The target is a Gp84-like domain-containing protein from Luchadorvirus.

Target sequence: MYKITVFKVGSSKTGEGSASSPQILLDHLKESSKRNGFEVRRHAHTGLPSGDLFRDGKLVALWGIEDIEAEVPA

Starting minibinder: MSLLERALAYEEAYLPMKRISRREKRPIERLIREIDDALRNRPGDFSEEERKRMRVIAMNFKKLLKEVEVVPN

The two are predicted to dock like this:
């Protein structure tokens, strides 16, 4: 099970969603962003997808996907 | 998006602010780490001017993280 979290710049509110695969979450993020006029940018790194949302060249949010069943407490 | 473009966008979004929350701390720390890694391991990917800009941005974020009250969400 995977969770996407969206942190809006300048706000304490956090958007969340979950799905069985990261691709479902990415597809939803892209559709929502297109409807709201946001550009989705992905960071290049080796972990689960994460990145930024932009509007008019300005950073408006940060987002990240995590595996909510992969962590095991020490 | 290039690392420089991301650094500039974060600078504009967060450096005028005097405080950050826990949720922003980790992404800012990640940006700092990526800048430091890029300058150490692949400096030739950037012009001298680009390196100077990223170095200043990373330095300013390091200072911000030390000097501002970190407030939980």
């Amino acid at each position: 099970m995977y969770k996407i979290t969206v942190f809006k710049v300048g706000s304490s509110k956090t958007g969340e969603g979950s799905a069985s695969s990261p691709q479902i979450l990415l597809d939803h993020l892209k559709e929502s962003s297109k409807r709201n006029g946001f550009e989705v940018r992905r960071h290049a790194h080796t972990g689960l997808p994460s990145g930024d949302l932009f509007r008019d060249g300005k950073l408006v949010a940060l987002w990240g996907i995590e595996d909510i069943e992969a962590e095991v407490p020490a | 998006m290039s690392l420089l473009e991301r650094a500039l966008a974060y600078e504009e979004a967060y450096l005028p602010m005097k405080r950050i929350s826990r949720r922003e701390k980790r992404p800012i720390e990640r940006l700092i780490r990526e800048i430091d890694d890029a300058l150490r391991n692949r400096p030739g990917d950037f012009s001298e001017e680009e390196r100077k800009r990223m170095r200043v941005i990373a330095m300013n974020f390091k200072k911000l993280l030390k000097e501002v009250e970190v407030v939980p969400n």

All structures and binding effects here are computed, and only experiments could confirm them.

## Step 1: E12A/G44E/R53K

In the binder's first helix, E12 forms a salt bridge with target K58, while G44 and R53 make no lasting contact. All told, the E12A/G44E/R53K variant is predicted to bind about as well as the starting design, which remains the template. None of the new side chains engages the target, so the salt bridge seems dispensable, at least in this combination.

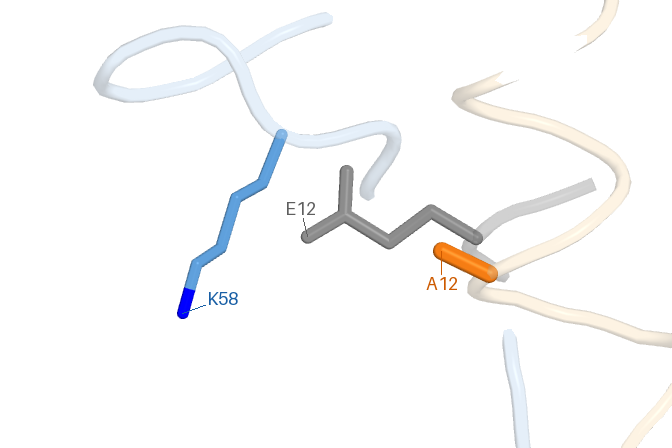
E12A beside target K58, with the old side chain gray, the new one orange and target residues blue. Throughout, dashed lines are the polar contacts of just the one model drawn; the text follows the consensus of the predictions, so the two can differ.

## Step 2: E12M

The partner of target K58 now changes alone. Introduced into this binder, E12M is a predicted setback for binding, and the template stays. The variant cannot be placed reliably on the target. Since alanine was tolerated in step 1, the missing charge is an incomplete explanation; a long nonpolar side chain may be poorly suited here.

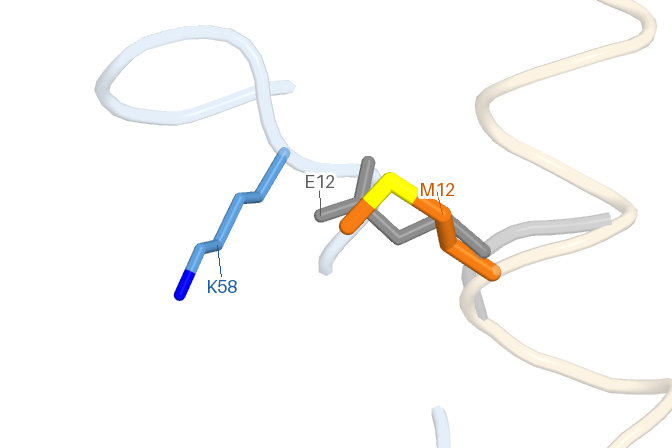
E12M beside target K58.

## Step 3: P27D

P27, in the binder's second helix, rests against target L62. According to the prediction, P27D makes the binder worse at holding the target, so proline stays. No dependable binding arrangement emerges, plausibly because a carboxylate must give up water to sit against leucine.

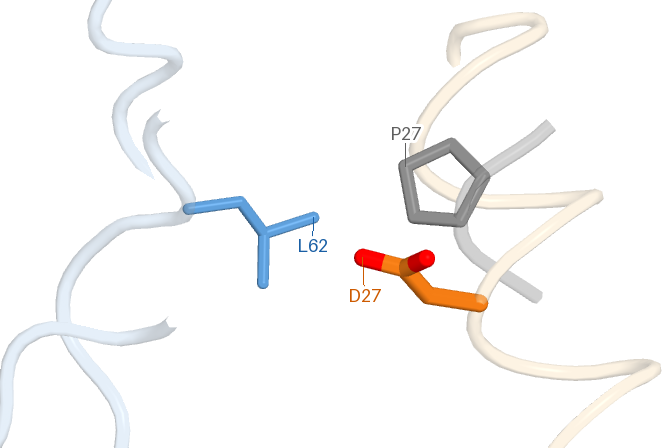
P27D beside target L62.

## Step 4: A9E/Y10N/R23K

Binder A9 touches target F54, and Y10 hydrogen-bonds to target D52 while lying against L59 and L62. Binder R23 contacts target F7 and hydrogen-bonds to the backbone at K8 and S11 through K13. Should the binder carry A9E/Y10N/R23K, its predicted affinity falls sharply, so the set is dropped. The complex becomes uncertain. Lost aromatic packing, lost hydrogen bonds or a charge beside target F54 could each contribute.

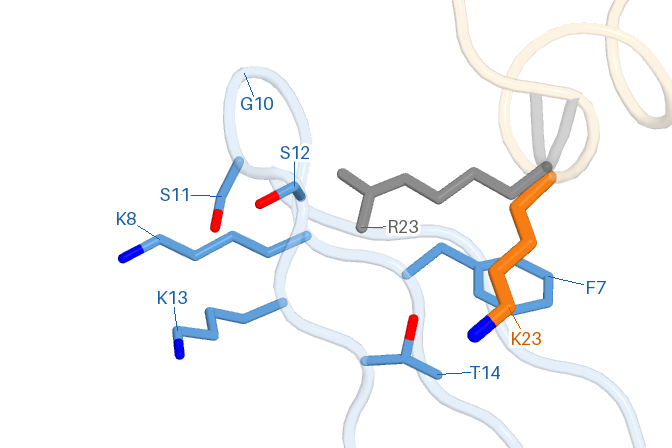
R23K overlaid on the earlier pose, with target F7, K8 and G10 through T14.

## Step 5: Y10W/A13L/E24A

Binder Y10 and A13 share target L59, while E24 only grazes target K8. All told, the Y10W/A13L/E24A variant binds far more weakly in the prediction and is discarded. Its placement is unresolved. Larger side chains may crowd the first helix's contact face, and tryptophan lacks tyrosine's hydroxyl, but no substitution can be blamed individually.

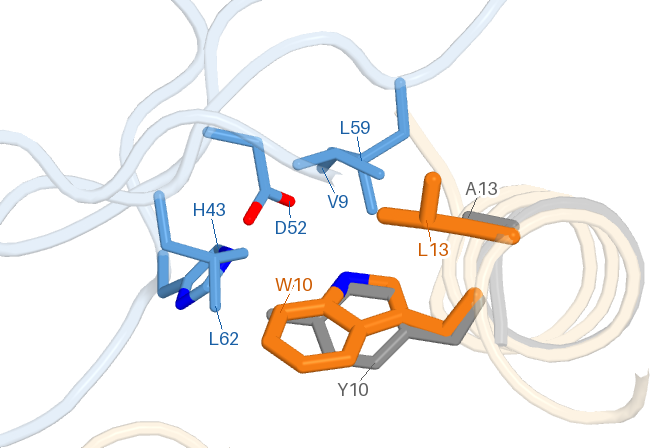
Y10W and A13L overlaid on the earlier pose, with target V9, H43, D52, L59 and L62.

## Step 6: P27F

Binder P27 still leans on target L62. Introduced into this binder, P27F is a large predicted improvement for binding and becomes the template. Phenylalanine keeps that contact and also reaches target H43 and G51. The binder shifts: R23 gives up backbone hydrogen bonds to target K8 and S11 but gains a salt bridge with E66, and binder R30 hydrogen-bonds to target H43. The ring probably covers surface that proline cannot reach, and glycine's lack of a side chain leaves it room.

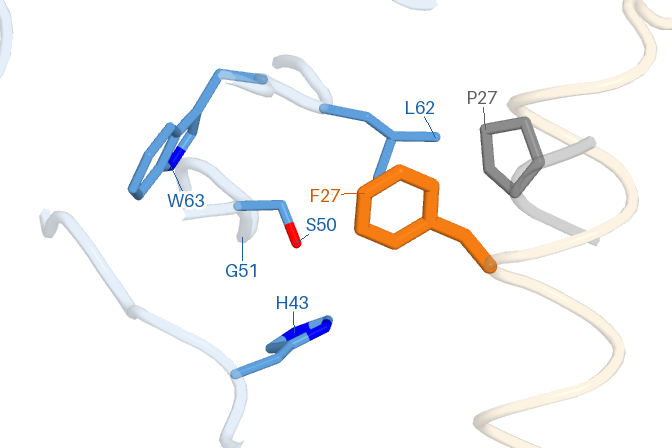
P27F with target H43, S50, G51, L62 and W63.

## Step 7: E12R/Y14G/R23G

Binder E12 pairs with target K58, Y14 covers target V9, L59 and L62, and R23 meets target F7 and E66. According to the prediction, E12R/Y14G/R23G makes the binder much worse at holding the target, and the template stands. No trustworthy complex results. The glycines remove large contacting side chains and may loosen both helices, while arginine could repel target K58; these effects cannot be separated.

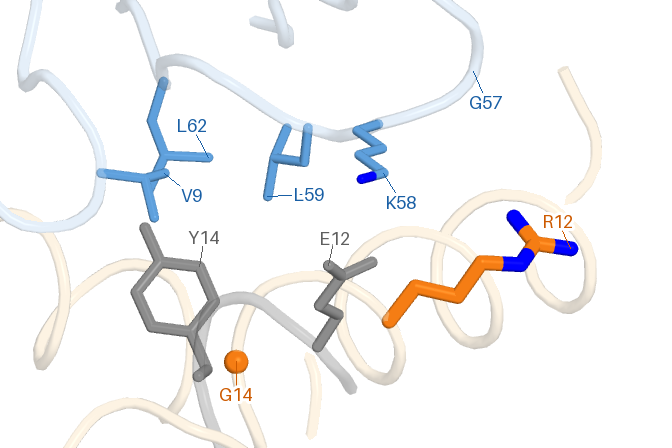
Y14G and E12R with target V9, G57, K58, L59 and L62.

## Step 8: E12P

Binder E12 reaches target K58 from within a helix. Should the binder carry E12P, its affinity is expected to drop steeply, so glutamate stays. The binding geometry is uncertain. Proline lacks the backbone NH that helical hydrogen bonding needs, and probably distorts the segment presenting binder Y10, A13 and Y14.

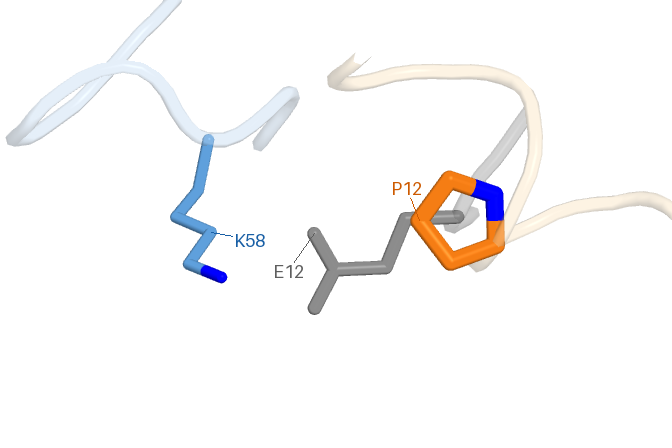
E12P overlaid on the earlier pose, beside target K58.

## Step 9: F27L

Binder F27 sits against target H43, G51 and L62. All told, the F27L variant is computed to bind far more weakly and is not kept. It finds no reliable placement. Considered alongside proline and aspartate, leucine suggests that hydrophobicity is insufficient: this site seems to favor a broad, flat ring.

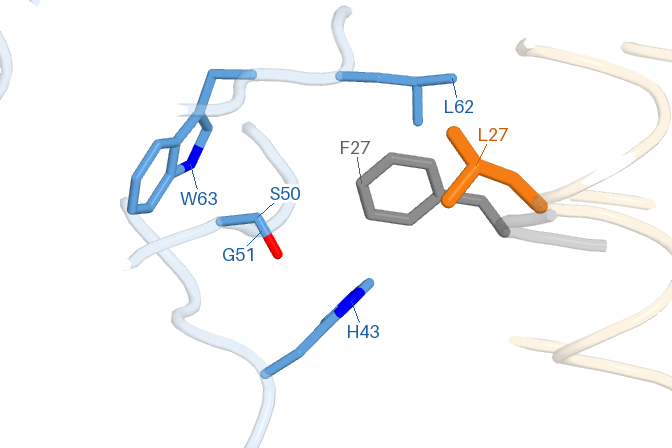
F27L with target H43, S50, G51, L62 and W63.

## Step 10: A9M

The methyl group of binder A9 meets target F54. Introduced into this binder, A9M is a modelled setback for binding, so alanine remains. Methionine keeps that contact and adds target G57, while binder Y10 regains packing against target D52. These contacts do not explain the decline.

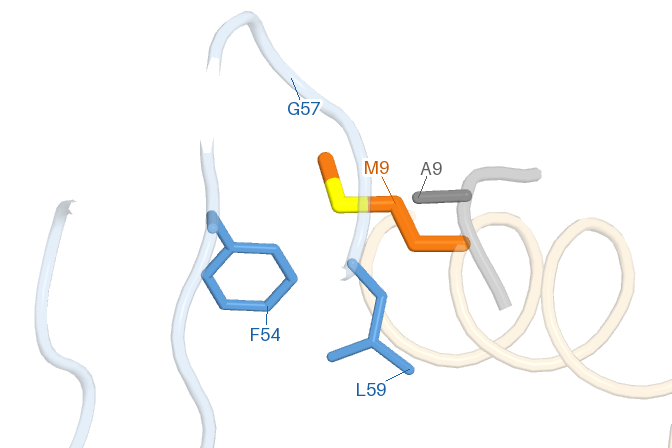
A9M with target F54, G57 and L59.

## Step 11: R6E

R6, early in the binder's first helix, brushes target H43, D52 and F54. According to the prediction, R6E weakens the binder's hold, and the template is unchanged. Glutamate forms a salt bridge with target R41 but also approaches negatively charged D52. Binder A13 loses target V9, and Y14 loses target L62. Repulsion and lost packing probably outweigh the new ion pair.

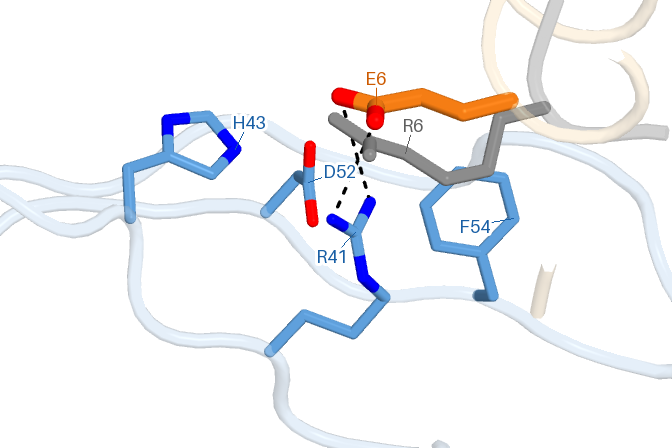
R6E with target R41, H43, D52 and F54.

## Step 12: R6K/A13M/N73A

Binder R6 lightly touches target H43, D52 and F54, A13 nestles against target V9 and L59, and terminal N73 skims target F7. Should the binder carry R6K/A13M/N73A, its predicted affinity falls greatly, so none is retained. The complex is poorly defined. As in step 5, crowding at binder position 13 is possible, though the accompanying changes leave the cause open.

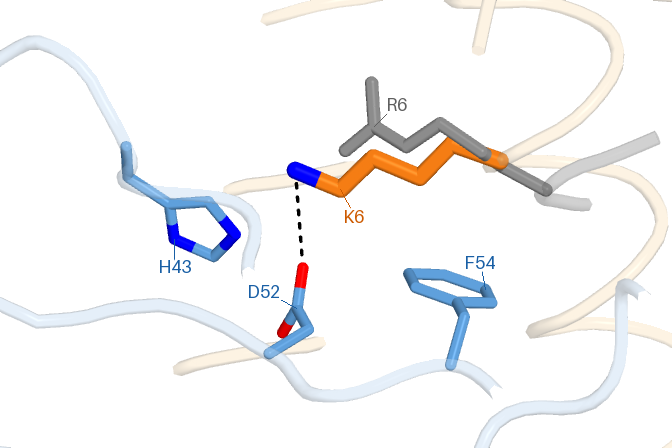
R6K with target H43, D52 and F54.

## Step 13: S21H

S21, in a short strand before the binder's second helix, has no consistent target contact. All told, the S21H variant is predicted to bind much more strongly and becomes the template. Histidine lies against target F7, binder R23 gains a hydrogen bond to target T5, and binder Y10 again presses on target D52. The imidazole ring likely extends the interface onto an aromatic surface beyond serine's reach.

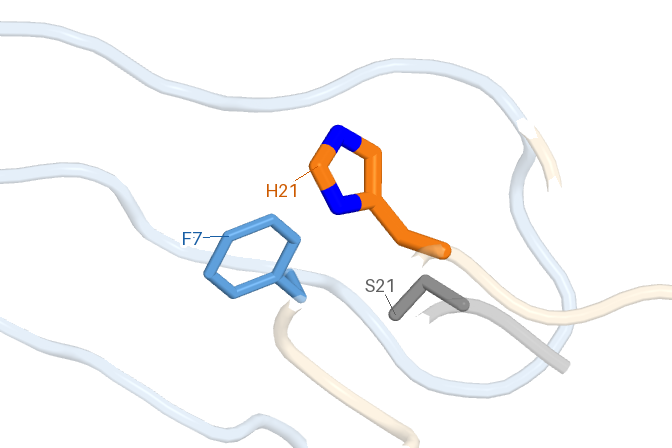
S21H beside target F7.

## Step 14: E24D

In this template, E24 of the second helix lies against target F7 and L62. Introduced into this binder, E24D is a predicted loss for binding, so glutamate stays. Aspartate loses target F7 and scarcely reaches L62. Despite some new contacts elsewhere, binder Y10 and Y14 also lose target L62, and A13 loses target V9. With charge unchanged, glutamate's extra methylene appears to matter for packing.

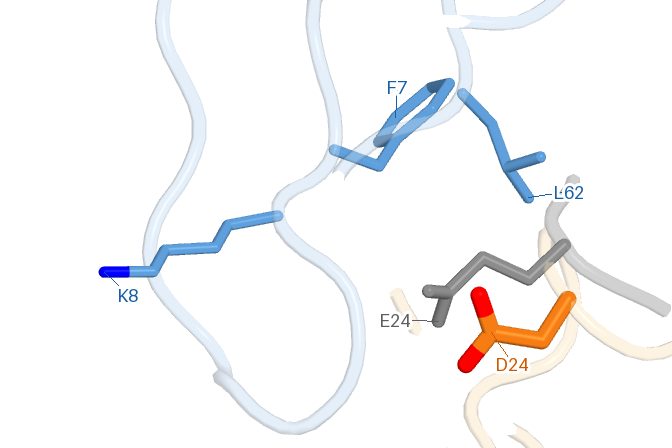
E24D with target F7, K8 and L62.

## Step 15: A13R

Binder A13 fits against target V9 and L59. According to the prediction, A13R leaves the binder worse at holding the target and is set aside. Arginine keeps both contacts and hydrogen-bonds to the backbone of target L59, but binder M1 loses target R41, and R23 loses its bond to target T5. Extra bulk may nudge the binder out of position, consistent with the earlier sets containing leucine or methionine here.

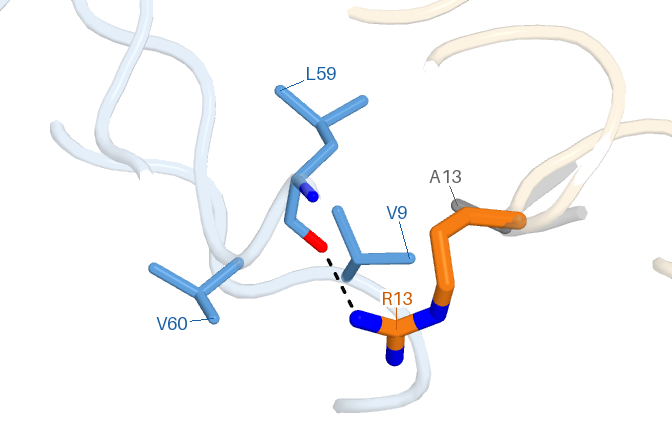
A13R with target V9, L59 and V60.

## Step 16: M17L/I57V/K62R

M17, in a binder loop, touches target V9 and G10, while I57 and K62 in the third helix have no lasting target contacts. Should the binder carry M17L/I57V/K62R, its predicted affinity rises, and the set is kept. Leucine retains only target G10, the other substitutions stay off the interface, and binder H21 gains a hydrogen bond to the backbone of target S11. The loop may settle better, but no single substitution can take the credit.

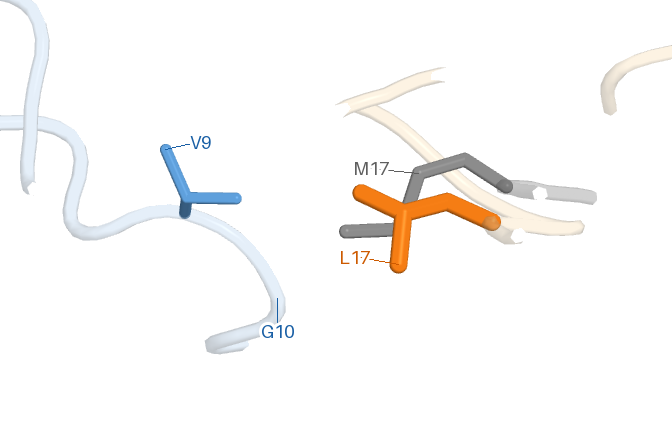
M17L with target V9 and G10.

## What the target favors

The best design carries M17L/S21H/P27F/I57V/K62R. It has a confidently modelled interface and is predicted to bind far better than the start.

Final sequence: MSLLERALAYEEAYLPLKRIHRREKRFIERLIREIDDALRNRPGDFSEEERKRMRVVAMNFRKLLKEVEVVPN

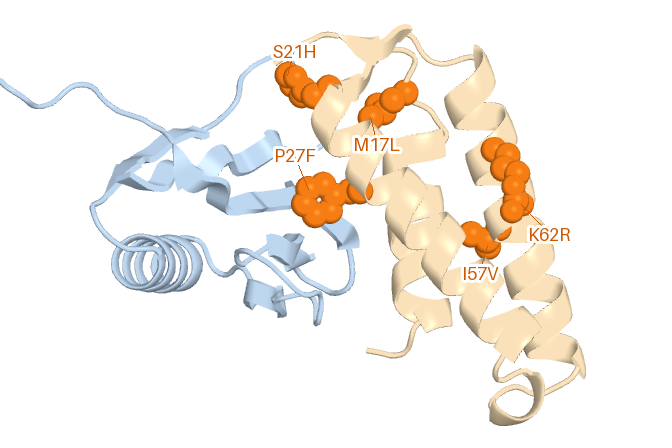
The final complex, with the target pale blue, the binder pale orange and side chains that differ from the start as orange spheres.

The predictions most clearly favor rings at two binder positions: phenylalanine at 27, against target H43, S50, G51 and L62, and histidine at 21, against target F7 and the S11 to T14 loop. Binder Y10 and Y14 cover the hydrophobic patch around target L59 and L62, with Y10 also hydrogen-bonding to target H43 and D52. Binder R23 links target T5, F7 and E66. These tyrosines and this arginine look worth keeping, although each changed only alongside other substitutions.

Elsewhere on the binder, the predictions favor small alanines at 9 and 13 and the reach of glutamate at 24. Position 12 suits glutamate beside target K58, though alanine appears tolerable. They disfavor acids at binder positions 6 and 27, leucine in place of F27, methionine or proline at 12, and extra bulk at 9 or 13, even when it adds contacts.